A leucine on one strand of the DUF7693 domain-containing protein from Halopseudomonas stood out at this site, because both helices of the starting 79-residue minibinder rested on it. All structures and binding effects described here were computed, and none was measured.

Target sequence: MASARDVYQRLKDASLGVVVAHLHDHQRWRDVHSGLVAVEIDGWIVTLNKEAGALDYCAGCLLPDGQQLDSRAWAGRGTDPLELLSVWERARLEQTLAQL

Starting binder: SPLELTPADEREVARFFEQMRRIIELMREHVRAHRARRGPEGAVSDEEADRRFERWARVVTDIFFRKLRRRSEARRAAQ

Predicted starting complex, target first:
């Protein structure tokens, strides 16, 4: 069963260039000020929420096999995948997303 | 107390639901593509996927409106 730690690892791998990340519908990360943005990372769809131009929370993840994780798995329990990132890992992720 | 929305808030609400709709369509496409490659065994049905997407949609919608409510209350407190 996939978990918040698996989503964290996928985000970390994208930030390190181990796997390729991209957006859909010719969307660019920097052009979305607030709201939900789907990021595809090697067949995983990780949906992130932006607030005031910055990463806010992880809204969910669809795995390649159709398994769906949503923020209920970590809301109120303190294990949002973005919270598992170190300060340095989060900064690197934001740099990676800014190029998409 | 009732949620007071500015015109900017209303545009944000419309944008949120449009983004959510697009993401659900993307997720549907991925479920169907996976089934086409792997066959029906071990794949999520369209009906099961839609139930999961509806649950996800309710969760993110609740979060979105909680944030809007906090903003509305903060505006009232600052007046």

That leucine, target Leu36, met binder Phe16 and Ile23 from helix 1 and Trp56 from helix 2. Further along helix 1, Met27, His30 and Val31 gathered around target Leu62. Each step changed the binder and was compared with the reference, the best design up to that point.

Step 1 combined Ile23Tyr in helix 1 with Arg71His in helix 2. Predicted binding was far worse than that of the reference. Ile23 had lain against target Leu36 and Ala38, and Arg71 had formed a salt bridge with target Glu51. The variant could not be placed reliably on the target. Crowding by the tyrosine ring, loss of the charge pair, or both may have been responsible.

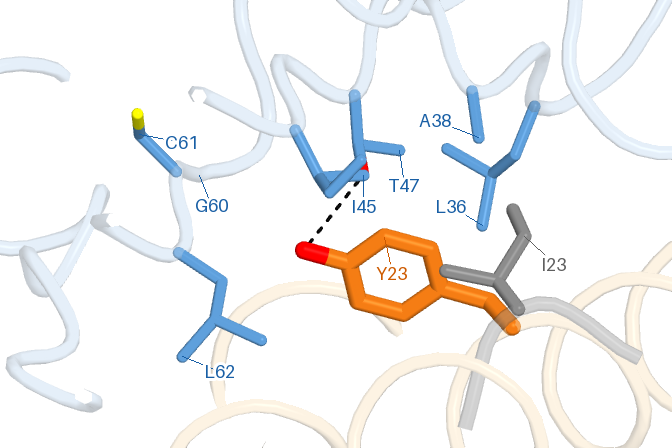
Ile23Tyr near target Leu36, Ala38 and Ile45, with the old side chain gray, the new one orange and target residues blue. Each close-up shows one of several predicted models, with close polar atoms joined by dashes; the discussion ignores those that don't recur across predictions.

Step 2 made Lys67Arg in helix 2. In the prediction, this looked like a far worse binder than the reference. Lys67 had paired with target Asp56, and no dependable complex emerged with arginine. Since the positive charge was retained, the larger, flatter end of arginine may have been the difficulty.

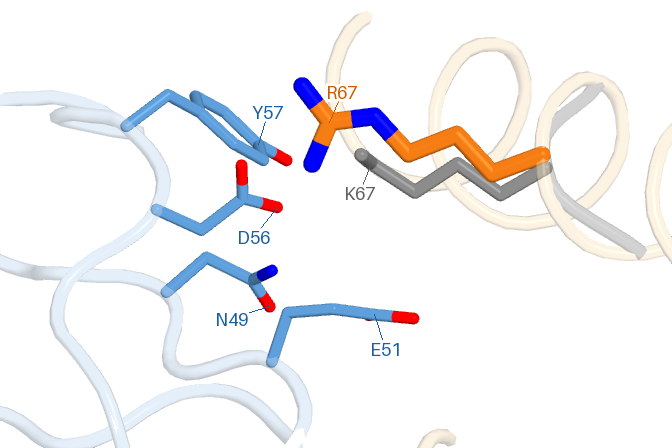
Lys67Arg laid onto the earlier design's pose, near target Glu51, Asp56 and Tyr57.

Step 3 paired Met20Tyr in helix 1 with Arg52Gln in helix 2. The variant was dropped, with far weaker predicted binding. Met20 had only grazed target Leu36, whereas Arg52 had hydrogen-bonded to the backbone of target Gly66 and leaned on target Gln68. With no trustworthy bound structure, the effects of added bulk and shortened reach could not be separated.

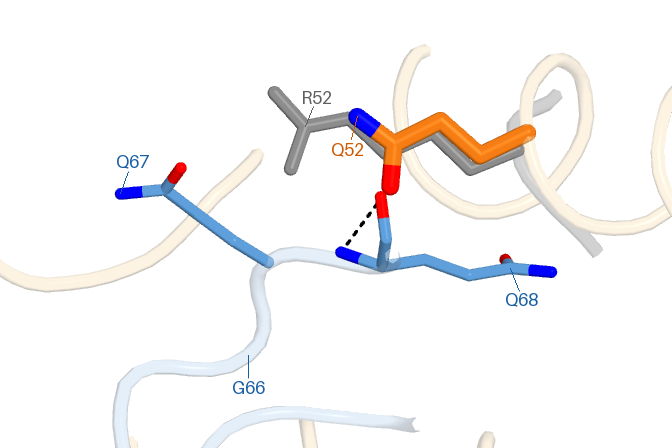
Arg52Gln beside target Gly66, Gln67 and Gln68.

Step 4 introduced Val44Leu in the loop between the helices. Following this change, computed binding was essentially unaltered, and the reference stayed. Valine had sat against target Gly66, which leucine only brushed. Binder Arg22 gained a salt bridge with target Asp25, and packing on target Gln68 passed from binder Arg52 to Trp56, so gains and losses may have balanced.

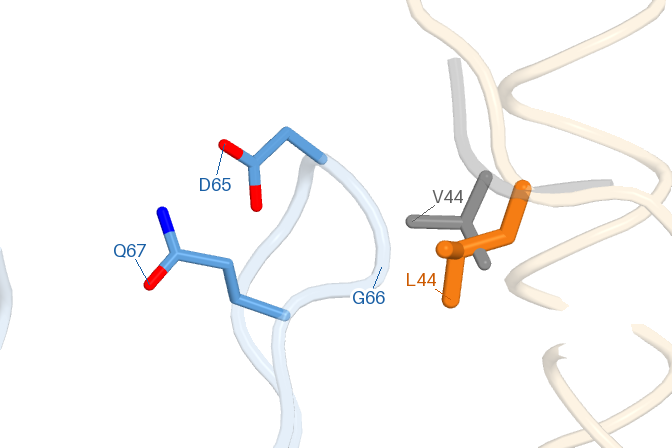
Val44Leu beside target Asp65, Gly66 and Gln67.

Step 5 joined Ile23Val with Lys67Gly. Modelled binding fell far below that of the reference, and the binder's position became uncertain. Valine offered less nonpolar surface for target Leu36 and Ala38, while glycine removed the partner of target Asp56 and could have loosened helix 2. Neither change was tested alone.

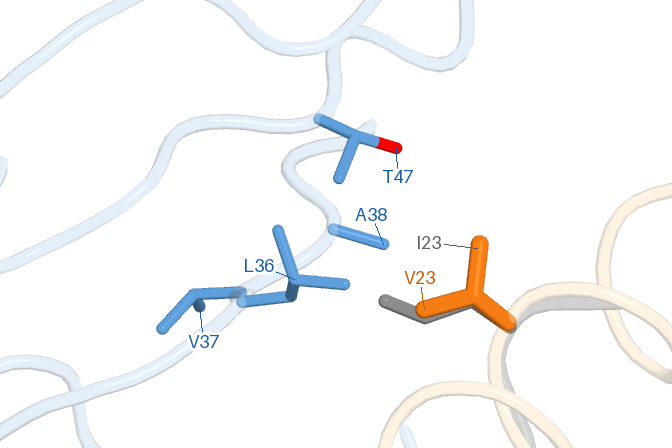
Ile23Val laid onto the earlier design's pose, near target Leu36, Ala38 and Thr47.

Step 6 brought Val44Thr in the loop together with Phe53Trp in helix 2. As modelled, the variant looked like a much poorer binder than the reference. Val44 had rested on target Gly66, and Phe53 had lightly touched target Leu62 and Gln68. No reliable arrangement was found, leaving both the polar hydroxyl and the larger ring as possible causes.

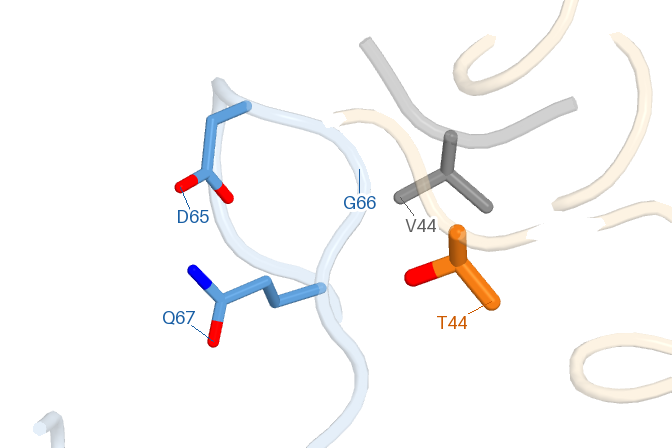
Val44Thr beside target Asp65, Gly66 and Gln67.

Step 7 made His30Leu in helix 1. It was discarded, being predicted to bind far worse. His30 had lain across target Ile45 and Leu62, and leucine gave no credible placement despite those nonpolar neighbours. This suggested that a flat ring or a polar group mattered more there than hydrophobicity alone.

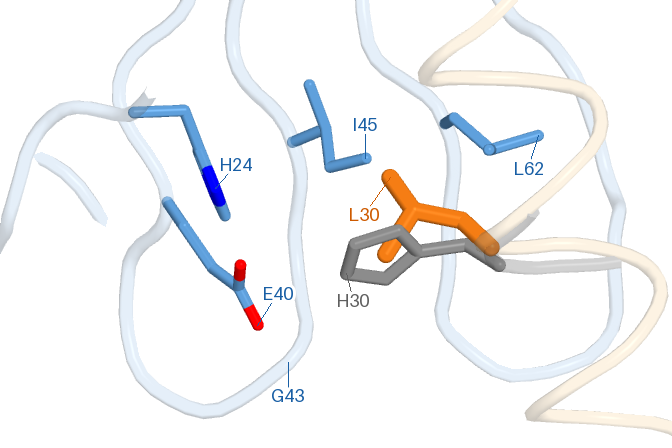
His30Leu laid onto the earlier design's pose, near target Gly43, Ile45 and Leu62.

Step 8 introduced Arg55Asn in helix 2. Predicted binding was enhanced, and the variant became the reference. Arg55 had skimmed target Asp70, and Asn55 skimmed target Arg72 instead. Removing a positive charge near that arginine may have helped, but such faint contacts did not explain the gain.

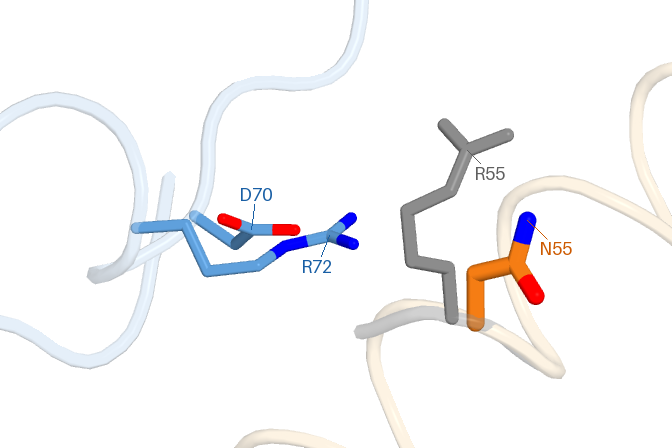
Arg55Asn near target Asp70 and Arg72.

Step 9 combined His34Tyr in helix 1 with Ile63His in helix 2. Computed binding was better than that of the reference, so both were carried forward with Asn55. Tyr34 still covered target Pro64 and Asp65, though without histidine's hydrogen bond to the proline backbone. His63 kept isoleucine's packing against target Tyr57 and added a hydrogen bond to it.

That bond and a broader ring over the proline were both plausible benefits, but neither was isolated. The gain came even though binder Lys67 lost its contacts with target Asp56 and Tyr57, and binder Glu12 came near the like-charged target Glu51.

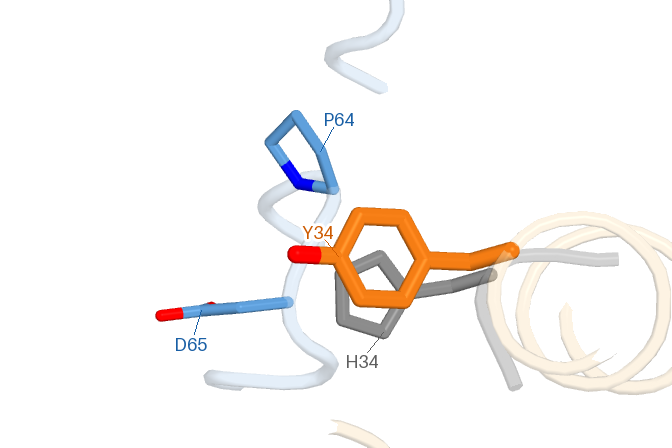
His34Tyr beside target Pro64 and Asp65.

Step 10 made Met27Gln in helix 1. In the prediction, it looked like neither a better nor a worse binder, and it was not retained. Glutamine preserved methionine's contact with target Leu62 and added a hydrogen bond to target Gln68. The bond may only have repaid the cost of taking the amide out of water.

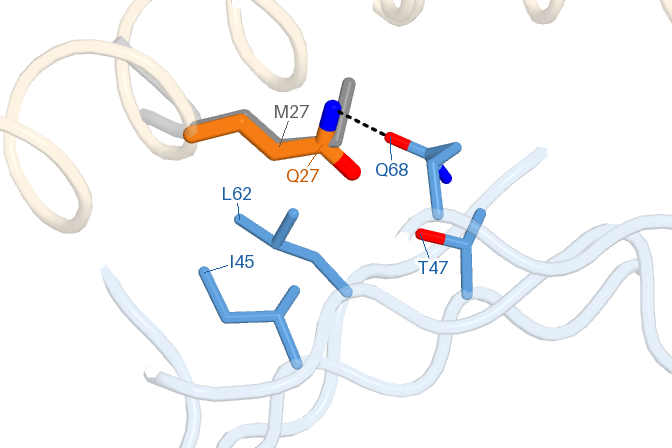
Met27Gln near target Leu62 and Gln68.

Step 11 paired Arg52Gly with Trp56Phe, both in helix 2. The predicted result was no gain and no loss, and the reference stood. Glycine gave up the hydrogen bond to the backbone of target Gly66. Phenylalanine, lacking tryptophan's ring NH, lost the bond to the backbone of target Ala59, but lay against target Thr47, Ala59, Gly60 and Gln68.

Elsewhere, binder Val31 replaced Phe53 against target Leu62, while binder Val44 gained a backbone hydrogen bond with target Asp65 and contact with target Gln67. These adjustments may have compensated.

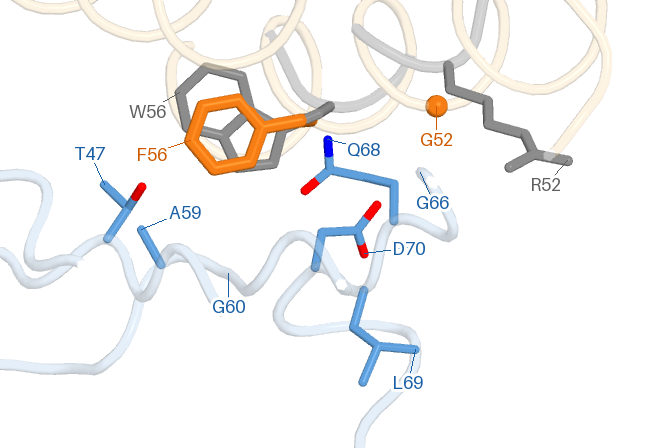
Trp56Phe and Arg52Gly near target Thr47, Ala59, Gly66 and Gln68.

Step 12 introduced Arg52Trp. Following this change, modelled binding was reduced. Tryptophan leaned on target Gln68 instead of bonding to the backbone of target Gly66. Binder Trp56 gained contact with target Leu36, but binder His30, Val44 and Phe53 lost their packing against target Gly43, Gly66 and Leu62, respectively. The bulky ring may have shifted this end of the interface.

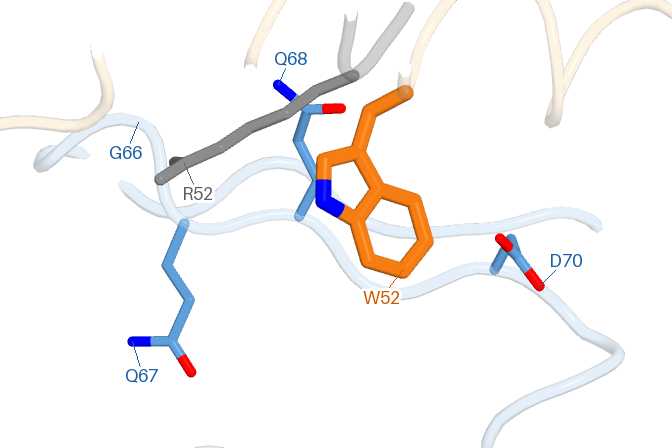
Arg52Trp near target Gly66, Gln68 and Asp70.

Step 13 made Leu3Ile in the loop at the binder's N terminus. Expected binding was on par with that of the reference, which was kept. Neither side chain made lasting contact with the target, consistent with a conservative swap outside the interface.

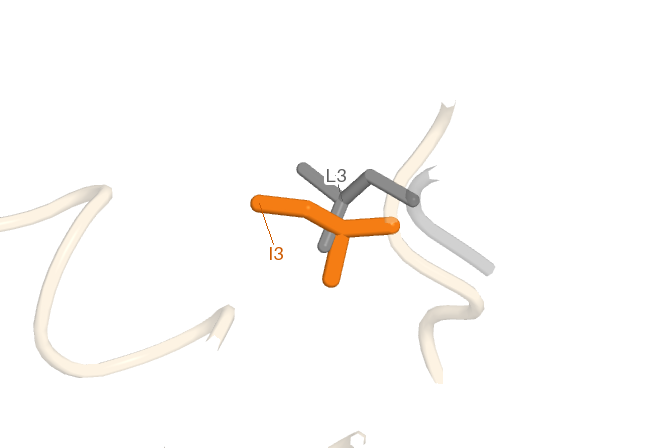
Leu3Ile, with no target residue close enough to be drawn.

Step 14 introduced Val60Ile in helix 2. As computed, the variant looked no stronger or weaker than the reference and was set aside. Valine had sat against target Leu36, whereas isoleucine only grazed it and target Ala59. Binder Val59 also left target Asp70. New contacts from binder Gln19 to target Leu36, and from binder Arg15 to the backbone of target Ser34, may have offset these losses.

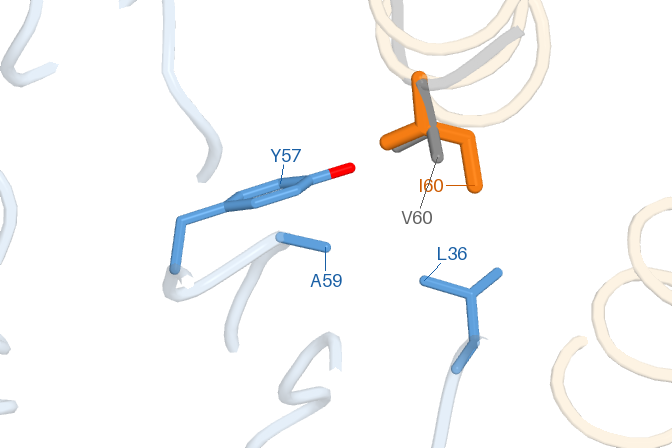
Val60Ile near target Leu36, Tyr57 and Ala59.

Step 15 combined Met27Gln with Trp56Phe. The variant was dropped, as it was predicted to bind worse. Binder Gln27 again touched target Leu62 and bonded to target Gln68. Phe56 stayed on target Thr47 and Gln68 but lost tryptophan's bond to target Ala59 and its contact with target Asp70.

Each change had appeared in a neutral variant, so context seemed to matter. The extra loop contacts that accompanied Phe56 in step 11 did not appear here, perhaps leaving the lost bond uncompensated.

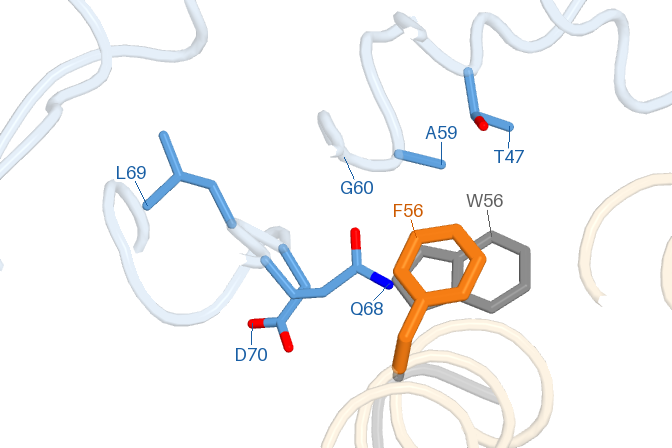
Trp56Phe near target Thr47, Ala59, Gln68 and Asp70.

Step 16 joined Met27Asp with Val44Thr. Predicted binding was sharply reduced, and no convincing complex was obtained. Met27 had covered target Leu62, and Val44 had met target Gly66. A short, charged aspartate would probably suit the leucine less well than methionine or glutamine did. However, Val44Thr had also been part of the large loss in step 6, so the cause remained open.

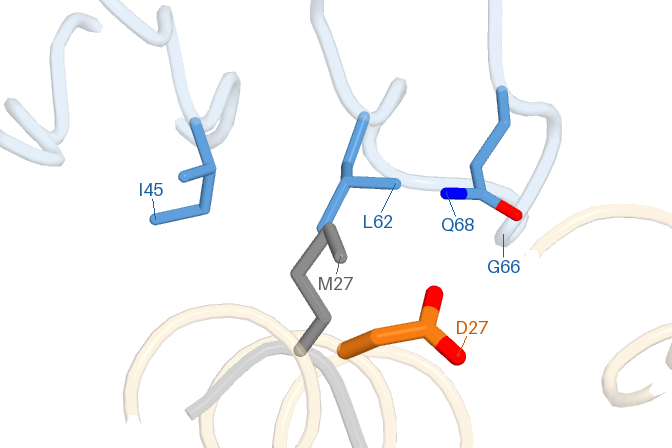
Met27Asp near target Ile45, Leu62 and Gln68.

Step 17 made His30Phe. Modelled binding was level with that of the reference, and histidine stayed. His30 had bonded to the backbone of target Gly43 and packed against it and target Ile45 and Leu62. Phenylalanine settled on target Glu40 and Ile45 instead. Set beside step 7, this suggested that a flat ring mattered more than the hydrogen bond, although leucine had been tested in an earlier reference.

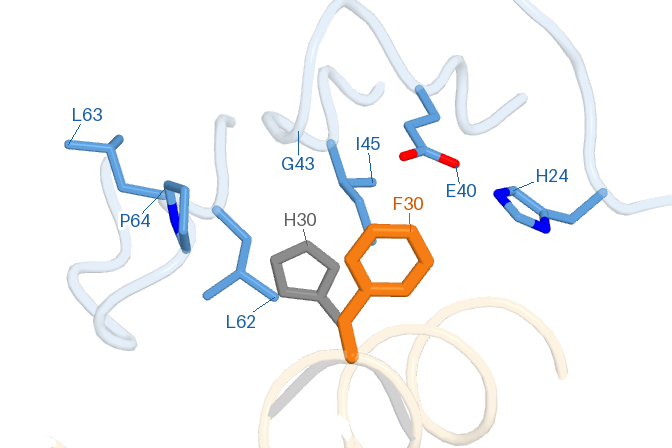
His30Phe near target Glu40, Gly43, Ile45 and Leu62.

Step 18 paired Arg15Glu with Met27Gln, both in helix 1. In the prediction, the variant looked like neither a better nor a worse binder, and it was not adopted. Position 15 merely brushed target Ser34 with either charge. Binder Gln27 repeated its contacts with target Leu62 and Gln68, and binder Lys67 gained packing against target Glu51. Given step 10, the charge reversal appeared to matter little.

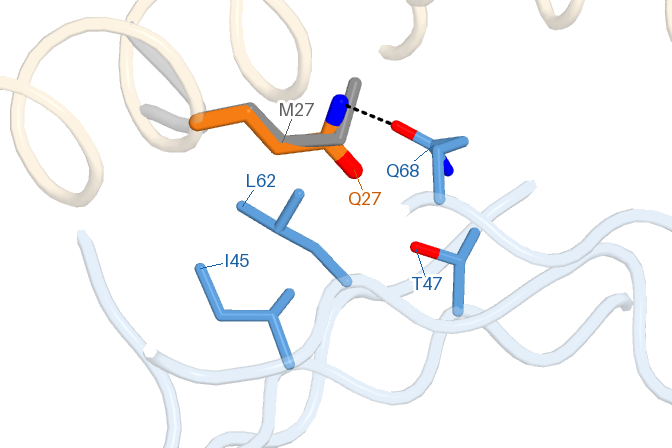
Met27Gln among target Ile45, Thr47, Leu62 and Gln68.

The best design overall came from step 9. It carried His34Tyr, Arg55Asn and Ile63His, had a confidently modelled interface, and was predicted to bind better than the starting design.

Final binder: SPLELTPADEREVARFFEQMRRIIELMREHVRAYRARRGPEGAVSDEEADRRFENWARVVTDHFFRKLRRRSEARRAAQ

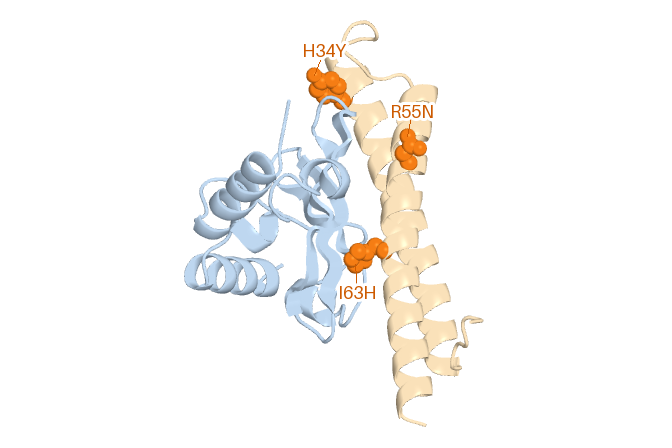
The whole final complex, with the target pale blue, the binder pale orange and the side chains from His34Tyr, Arg55Asn and Ile63His as orange spheres.

The predictions favored a binder that covered the target's strands with nonpolar side chains: Phe16, Ile23 and Val60 on target Leu36, and Leu26 on target Ile45. Near target Leu62, they favored a long, uncharged side chain at binder position 27 and a flat ring at 30. Binder Trp56 supplied both packing and a hydrogen bond to the backbone of target Ala59, and phenylalanine matched it only alongside Arg52Gly. The predicted gains came from Asn55 near target Arg72, and jointly from Tyr34 over target Pro64 and His63 bonded to target Tyr57.

The single changes to avoid were His30Leu, Lys67Arg and, less severely, Arg52Trp. Met27Gln with Trp56Phe was also disfavored. Replacing Ile23, or introducing Met20Tyr, Met27Asp, Val44Thr, Arg52Gln, Phe53Trp, Lys67Gly or Arg71His, accompanied large predicted losses, but these were tested only in pairs, so each remained a suspect rather than an established cause.